Researcher: The target is a DUF3237 domain-containing protein from Hyphomonas, possibly one domain of it, and the binder is a nanobody.

Target sequence: MKKIYDLAVTLAQDPAQVTDAQALTLDDTRPGFGFKGVYGLFGSDEWWGNLKAGRIPTVIYEGEIESLQFEGMHNEGRSFTLRLTDGGSYKYSCVANEKSDMGAYAVGRKVRVTTYSEPMKSGSDLEFVWMVEIDCD

Starting nanobody: QVQLQESGGGLVQPGGSLRLSCAASGTIKNILLMGWYRQAPGKERELVASIANAGSTDYAESVEGRFTISRDNVKNTLYLQMNSLKPEDTAMYYCRDLFSGSWGQGTQVTVSS

Folding the sequences together gives this model.
Amino acid sequence: MKKIYDLAVTLAQDPAQVTDAQALTLDDTRPGFGFKGVYGLFGSDEWWGNLKAGRIPTVIYEGEIESLQFEGMHNEGRSFTLRLTDGGSYKYSCVANEKSDMGAYAVGRKVRVTTYSEPMKSGSDLEFVWMVEIDCD
Amino acid sequence: QVQLQESGGGLVQPGGSLRLSCAASGTIKNILLMGWYRQAPGKERELVASIANAGSTDYAESVEGRFTISRDNVKNTLYLQMNSLKPEDTAMYYCRDLFSGSWGQGTQVTVSS
């Protein structure tokens, strides 16, 4: 399988997302905004340690791409529906670290999506993409 | 930084529908969390809906079942489909990268008979 998306690559390419998210967590004047910080400040060494150790809740979705939902002019994928190996179905946004890797999303390909869930200061838990791996030759 | 610009507001009767759009300018980025806020006159800004890059969503109780947030990661476009609009939905609506500290100009939604 080829890794199409890795959060670590995204954050290395856009460190402002890390610093802005950390600042918002620490901003007591905005209690409904940002990550709650339960696992350390987003993107910090503590946070990465907790993610890799499994202390941040993660889910692995494995299956085959059942369909693609296209909008726009050049057959670029926007979301895909994953037929899970357990018989369930799940829709994901097409993400990639390289724009050229968006073509990896094709019906019938095997996919592994690893997500994590983090509490928000608003009280919600939101699910984010950690990694996407696609079996393409 | 990505700059987000709202559009699609207007005047609508109660029970009507509007679709708000939010377009990104600049280089395509993998924005982790996007959302819509609103501010009615004399009130604080409140989160209306948010969507993470995995597609998980969160809605304010006052709009759940009536509003639908969606995003197009290729175009970096955020949408808010607003159905069954009520006078209390009247507000200036702002789209955001939810980790950003700055606000745009917004788009006005007015629901009145």
């Amino acid at each position: 399988m080829k890794k199409i998306y890795d959060l670590a690559v995204t954050l290395a390419q856009d460190p402002a997302q890390v610093t802005d998210a950390q600042a918002l967590t620490l901003d007591d004047t905005r209690p409904g905004f940002g990550f709650k910080g339960v696992y350390g400040l987003f993107g910090s060494d503590e946070w990465w340690g907790n993610l890799k150790a499994g202390r941040i809740p993660t889910v692995i979705y494995e299956g085959e791409i059942e369909s693609l939902q296209f909008e726009g002019m050049h057959n670029e994928g926007r979301s895909f529906t994953l037929r899970l190996t357990d018989g369930g179905s799940y829709k994901y946004s097409c993400v990639a670290n390289e724009k050229s890797d968006m073509g990896a999303y094709a019906v019938g390909r095997k996919v592994r999506v690893t997500t994590y869930s983090e509490p928000m200061k608003s009280g919600s838990d939101l699910e984010f993409v950690w990694m996407v791996e696609i079996d393409c030759d | 930084q990505v700059q987000l610009q709202e559009s699609g507001g207007g005047l609508v009767q109660p029970g009507g529908s509007l679709r708000l759009s939010c377009a990104a300018s600049g280089t395509i980025k993998n924005i982790l969390l996007m959302g819509w806020y609103r501010q009615a006159p004399g009130k604080e800004r409140e989160l209306v809906a948010s969507i993470a890059n995995a597609g998980s969503t969160d809605y304010a109780e006052s709009v759940e079942g009536r509003f639908t947030i969606s995003r197009d990661n290729v175009k970096n476009t955020l949408y808010l489909q607003m159905n069954s609009l009520k006078p209390e939905d009247t507000a200036m609506y702002y789209c955001r990268d939810l980790f950003s500290g700055s606000w745009g100009q917004g788009t006005q939604v007015t629901v009145s008979s």

What does the site look like?

Modeller: It spans helices, strands and loops. The target offers aromatic side chains at F33, F35, F42 and F128, and backbone hydrogen-bonding groups around S93, A96 and E127 to V129. Numbering is sequential along each chain, without an antibody scheme. All structures and effects on binding here are predictions from assessing modelled interfaces, not measurements.

Researcher: Taking the starting nanobody as the parent sequence, the best so far, what does A54T/D58N/L98I do?

Modeller: It ranks about level, so the parent stays. In CDR2, A54 rests on the target's E127 and F128. Threonine also reaches Y92 and V129 and hydrogen-bonds to the backbone at S93 and E127. Binder N58 keeps the bond to target S124, and position 98 still only grazes target L24. The added contacts bring no net gain.

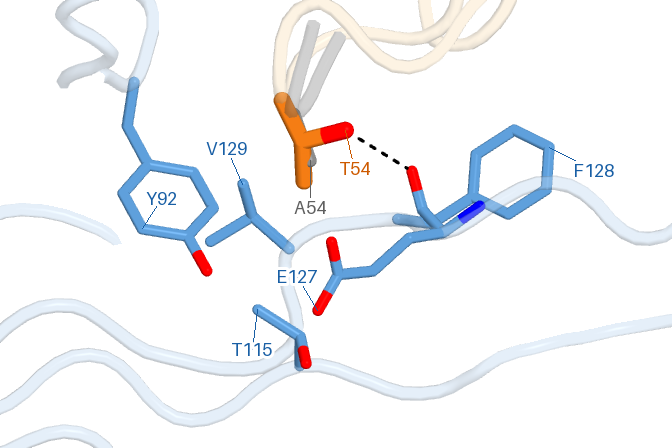
A54T beside target Y92, E127, F128 and V129, with the old side chain gray, the new one orange and target residues blue. Throughout, dashed lines are the polar contacts of just the one model drawn; only those that persist from model to model count as bonds in the text.

Researcher: What about L32M in CDR1?

Modeller: The modelled interface deteriorates sharply, with no reliable placement of the nanobody. L32 sits against the target's Q17, F42 and F128. Methionine is also hydrophobic, but longer and unbranched, so shape probably matters here.

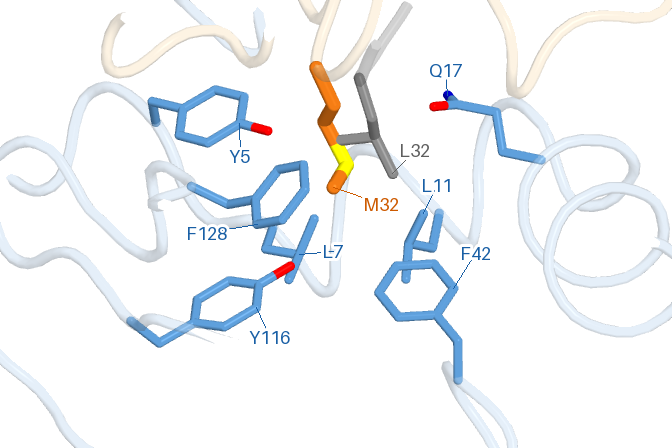
L32M among target Q17, F42 and F128.

Researcher: And N30L/A52L/F99Q?

Modeller: That candidate ranks far lower and has no dependable pose. Leucine cannot reproduce N30's side-chain hydrogen bond to the target's A96 backbone. The substitutions also add bulk where A52 meets target F128 and remove the ring lying on target A21 and F35. Any could be responsible.

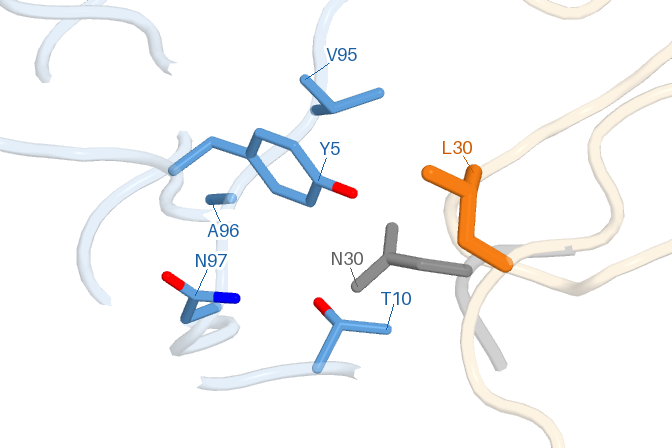
N30L near target Y5, T10 and A96.

Researcher: How does N30D/N53K/G101S fare?

Modeller: Much lower, with the binding position uncertain. Binder N30 and N53 hydrogen-bond to the target backbone at A96 and V129, and both neutral amides become charged, which may suit those spots poorly. G101 only brushes target R30. The effects cannot be separated.

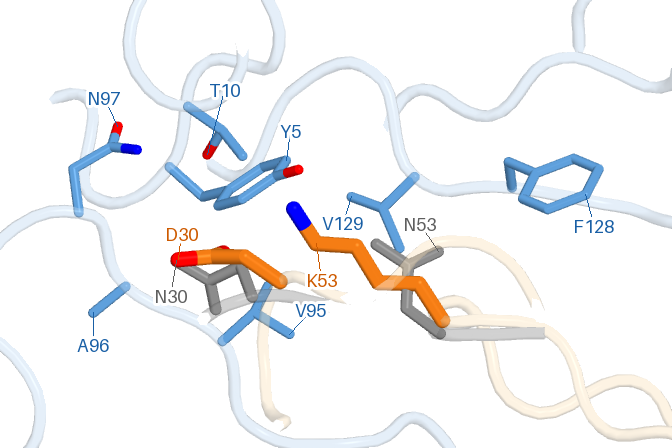
N53K and N30D overlaid on the parent's pose, near target Y5, A96 and V129.

Researcher: What happens with K29R/A54T/D58N?

Modeller: The modelled interface deteriorates. K29's salt bridge to target D14 disappears as arginine turns to the A96 backbone. T54 again spreads over the target's Y92 and E127 to V129, but binder S56 lets go of E127, and N58 has no steady partner. Those losses may outweigh the gains.

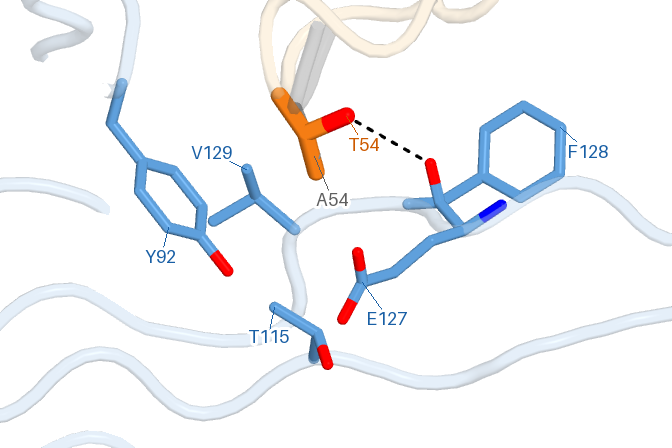
A54T with target Y92, E127, F128 and V129.

Researcher: And L32I/N53K/F99N?

Modeller: It ranks far lower, with no trustworthy pose. Isoleucine shifts the branch point of the side chain facing target F42 and F128, lysine replaces the amide bonded to target V129, and asparagine takes away the ring on target F35. No single cause stands out.

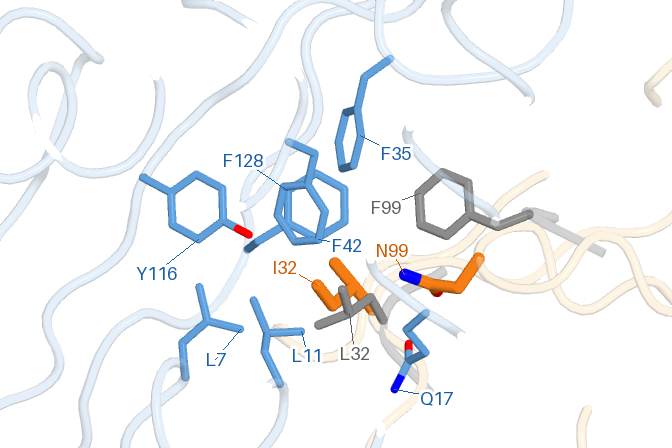
F99N and L32I overlaid on the parent's pose, with target F35, F42 and F128.

Researcher: What does F99W do in CDR3?

Modeller: The ranking is essentially unchanged, and the parent stays. Tryptophan keeps phenylalanine's contacts with the target's A21 and F35, extends to D20 and L24, and hydrogen-bonds to Q17. There seems to be room for a larger ring, but no reward for it.

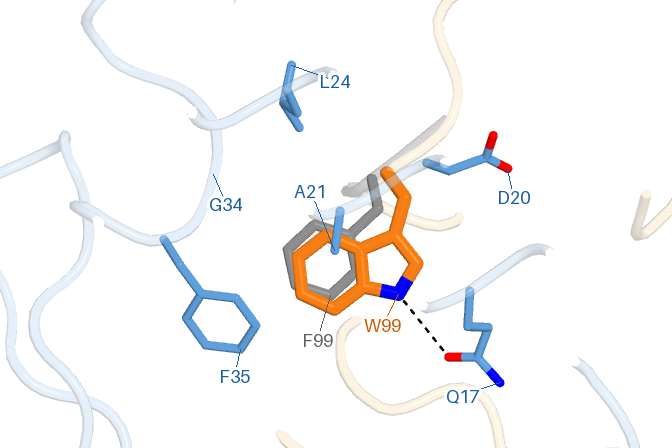
F99W beside target Q17, D20, A21, L24 and F35.

Researcher: How about A54N?

Modeller: The modelled interface deteriorates severely, and the nanobody finds no convincing position. Alanine fits against target E127 and F128, as threonine does in other candidates. Asparagine carries its polar bulk farther from the backbone, which this spot may not accommodate.

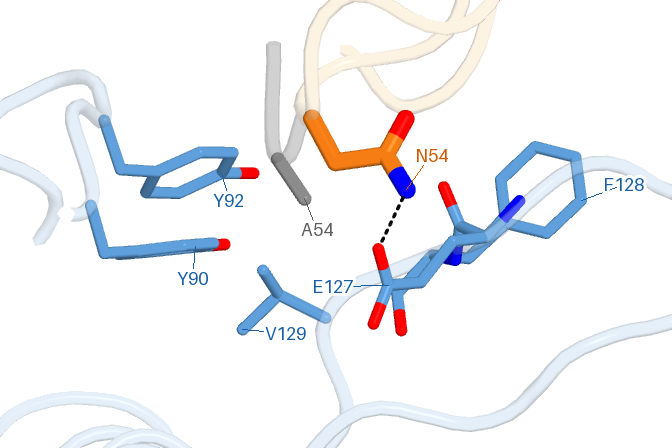
A54N near target Y92, E127 and F128.

Researcher: And N53L/F99H/S100A?

Modeller: This one ranks lower. L53 lies on the target's Y5 and V95 but gives up asparagine's bond to the V129 backbone, while binder A54 loses target F128. H99 keeps the target's A21 and F35 and adds D20, which binder A100 skims. A loosened CDR2 is a plausible cause, though it isn't isolated.

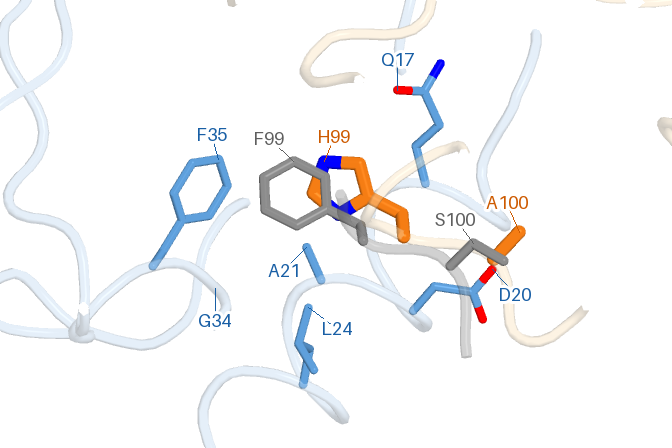
F99H and S100A near target D20, A21 and F35.

Researcher: Where does A54L/T57M/F99G rank?

Modeller: Far below the parent, without a reliable pose. Leucine may crowd target E127 and F128, where alanine fits, and glycine removes the side chain covering target A21 and F35. T57 has only a glancing contact with target L126, but its replacement could contribute too.

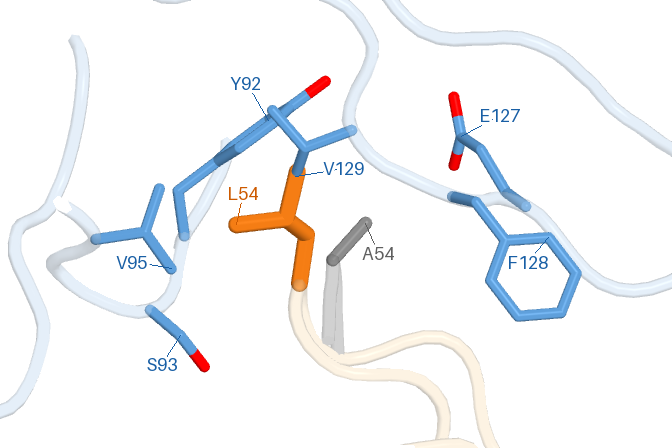
A54L overlaid on the parent's pose, near target Y92, E127 and F128.

Researcher: What about N30T/L32Y/A52G?

Modeller: The modelled interface deteriorates greatly, leaving the placement unresolved. Threonine may fall short of the target's A96 backbone, which N30 reaches. Tyrosine puts a large ring where L32 meets target F42 and F128, and glycine removes A52's methyl group from that same F128.

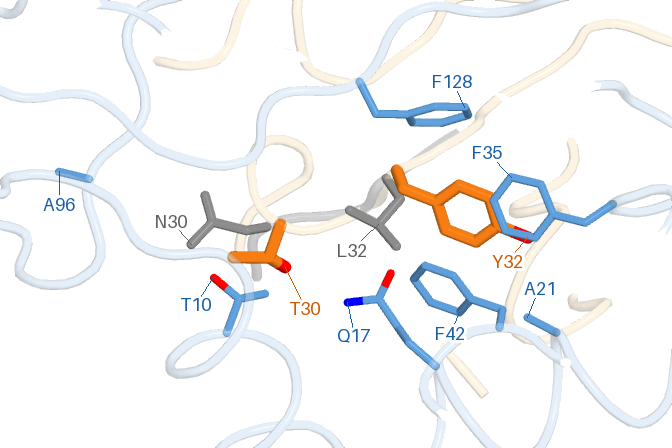
L32Y and N30T overlaid on the parent's pose, with target F42, A96 and F128.

Researcher: And A54T/S56G/D58N?

Modeller: The modelled interface improves, and this becomes the parent sequence. T54 adds the target's Y92 and V129 to alanine's contacts and hydrogen-bonds to the backbone at S93 and E127. Positions 56 and 58 release target E127 and S124, and K29 no longer packs against target D14. In exchange, binder G55 bonds to target S93, and framework R19 and S70 engage target E76.

Glycine's flexibility may let CDR2 settle differently. Earlier candidates with A54T/D58N show no gain, but each carries another substitution, so S56G cannot take sole credit.

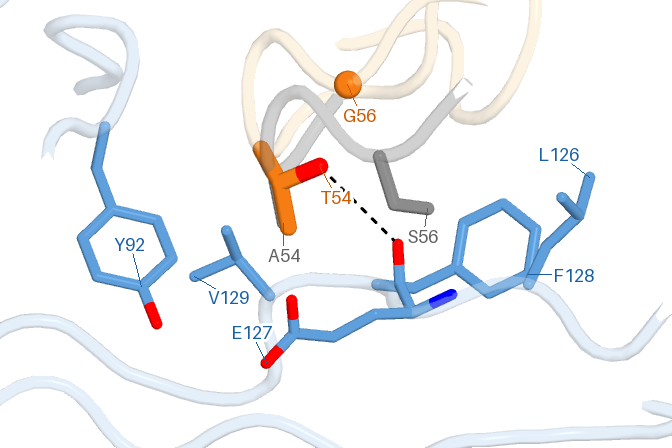
A54T and S56G beside target Y92, E127, F128 and V129.

Researcher: On that parent, what does G55D do?

Modeller: It ranks far lower, and no pose is dependable. G55 hydrogen-bonds through its backbone to target S93. Aspartate adds bulk and charge at this close approach and restricts backbone angles, any of which could disrupt the fit.

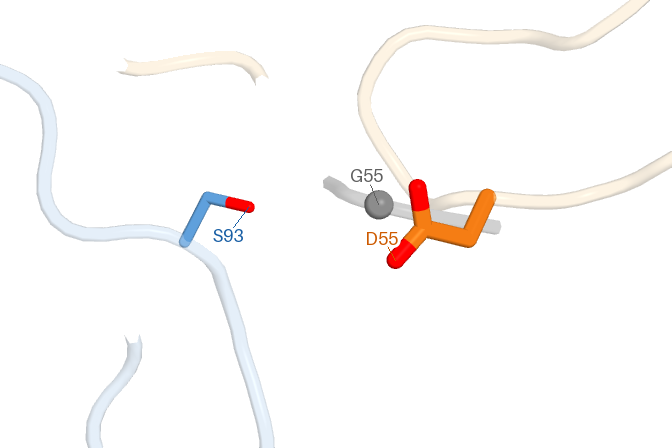
G55D next to target S93.

Researcher: And G101S in CDR3?

Modeller: The candidate ranks higher and becomes the parent sequence. Glycine and serine both just brush target R30, so the contacts don't explain the gain. Its presence in the much lower-ranked N30D/N53K/G101S shows how a combination can hide a useful substitution, though the parent differs there.

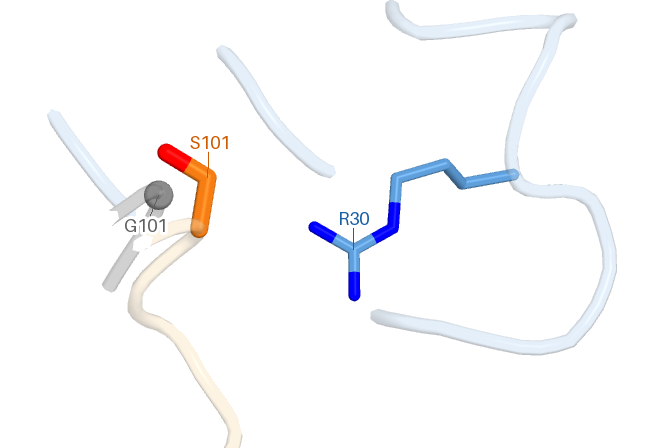
G101S next to target R30.

Researcher: What comes of L32F?

Modeller: The modelled interface deteriorates drastically, with no credible placement. Leucine nestles against the target's F42 and F128, and a rigid ring may not fit there. Together with L32M, this suggests that hydrophobicity alone is not enough.

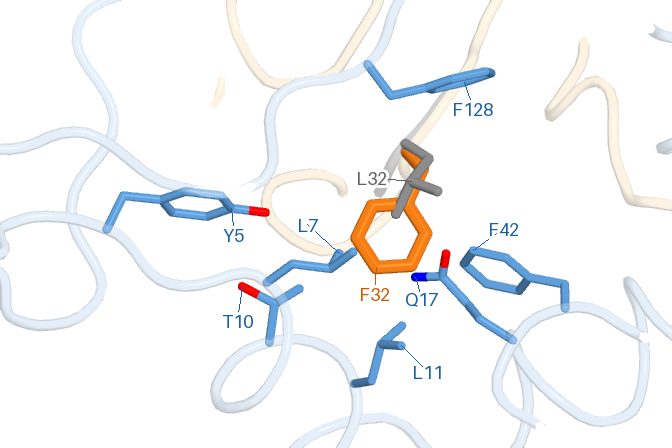
L32F among target Q17, F42 and F128.

Researcher: How does I31V/N53D/G55A compare?

Modeller: It ranks much lower and lacks a reliable pose. N53 hydrogen-bonds to the target's Y5 and V129 backbone, and aspartate lacks its donor group. Alanine adds a methyl where G55 approaches target S93, while I31 only grazes target Q17. Either CDR2 substitution is a plausible cause.

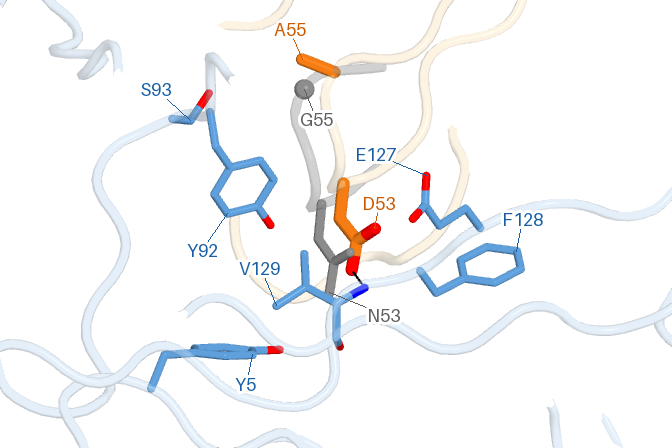
N53D and G55A near target Y5, S93 and V129.

Researcher: And F99V?

Modeller: The modelled interface deteriorates. In this parent, F99 lies against the target's A21, G34, F35, M120 and F128. Valine gains a backbone hydrogen bond with A21 but packs only against F35. Since tryptophan is tolerated in the starting nanobody, valine is probably too small to fill the space.

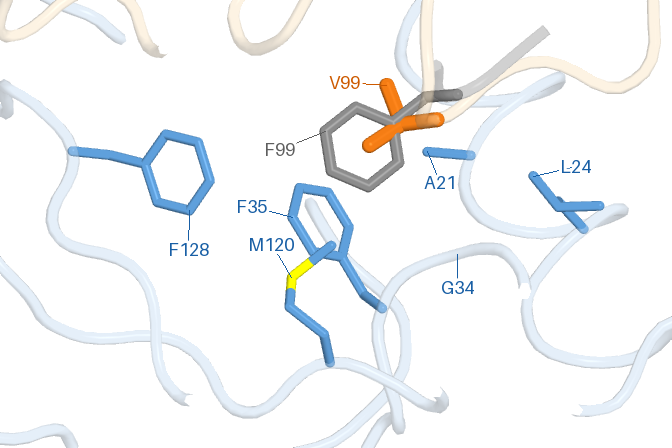
F99V among target A21, F35, M120 and F128.

Researcher: What about G56S/N58D/L98I?

Modeller: It ranks far lower. D58 regains the bond to target S124, but S56 only skims target L126 and E127, and I98 remains marginal at target L24. Elsewhere, binder R19 loses its packing on target E76, and N30 loses both target Y5 and the A96 backbone bond. Restoring the original CDR2 residues may shift the whole nanobody, although L98I could contribute.

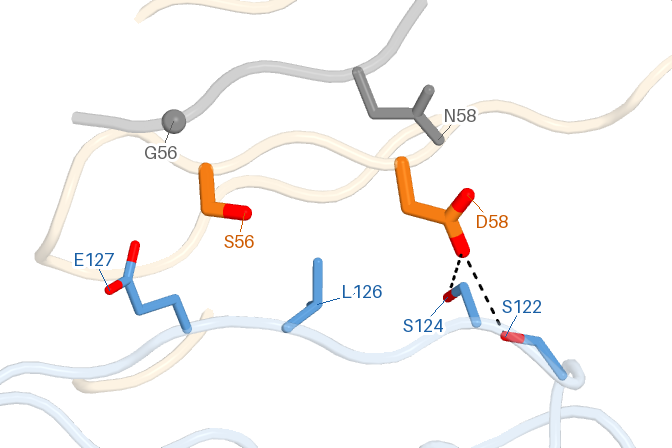
N58D and G56S near target S124, L126 and E127.

Researcher: Which design is best overall?

Modeller: The one carrying A54T/S56G/D58N/G101S. It ranks far higher than the start, with a confidently predicted interface, though real binding is unknown.

Its sequence: QVQLQESGGGLVQPGGSLRLSCAASGTIKNILLMGWYRQAPGKERELVASIANTGGTNYAESVEGRFTISRDNVKNTLYLQMNSLKPEDTAMYYCRDLFSSSWGQGTQVTVSS

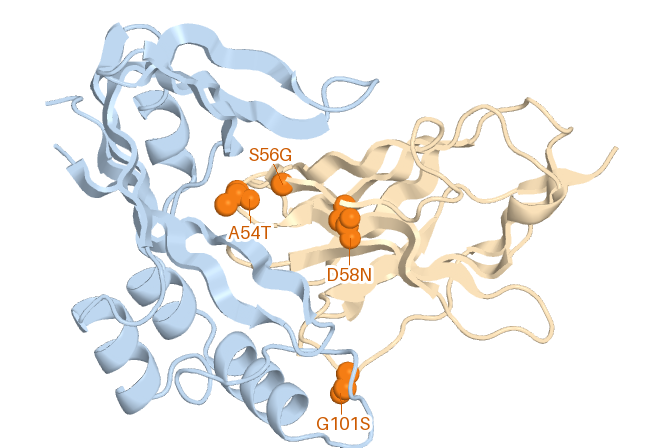
The whole final complex, with the target pale blue, the binder pale orange and side chains that differ from the start as orange spheres.

Researcher: So what does this target want from a binder?

Modeller: The predictions favor hydrophobic side chains of the proper shape around the target's F128: leucine at binder position 32, which also meets target F42, and a large aromatic at 99, which also covers target A21 and F35. They favor keeping N30 and N53, whose amides bond to the target backbone at A96 and V129, although substitutions there appear only in combinations.

In CDR2, they favor a compact residue at 54 and glycine at 55, close to target S93, with T54, G56 and N58 best taken as a set. Serine is preferred at 101, for reasons unclear. The framework contributes too, with R19 forming a salt bridge to target E76 and Y37 resting on target F33.

They disfavor methionine or phenylalanine at 32, asparagine at 54, aspartate at 55 and valine at 99. Extra contacts alone do not guarantee stronger predicted binding.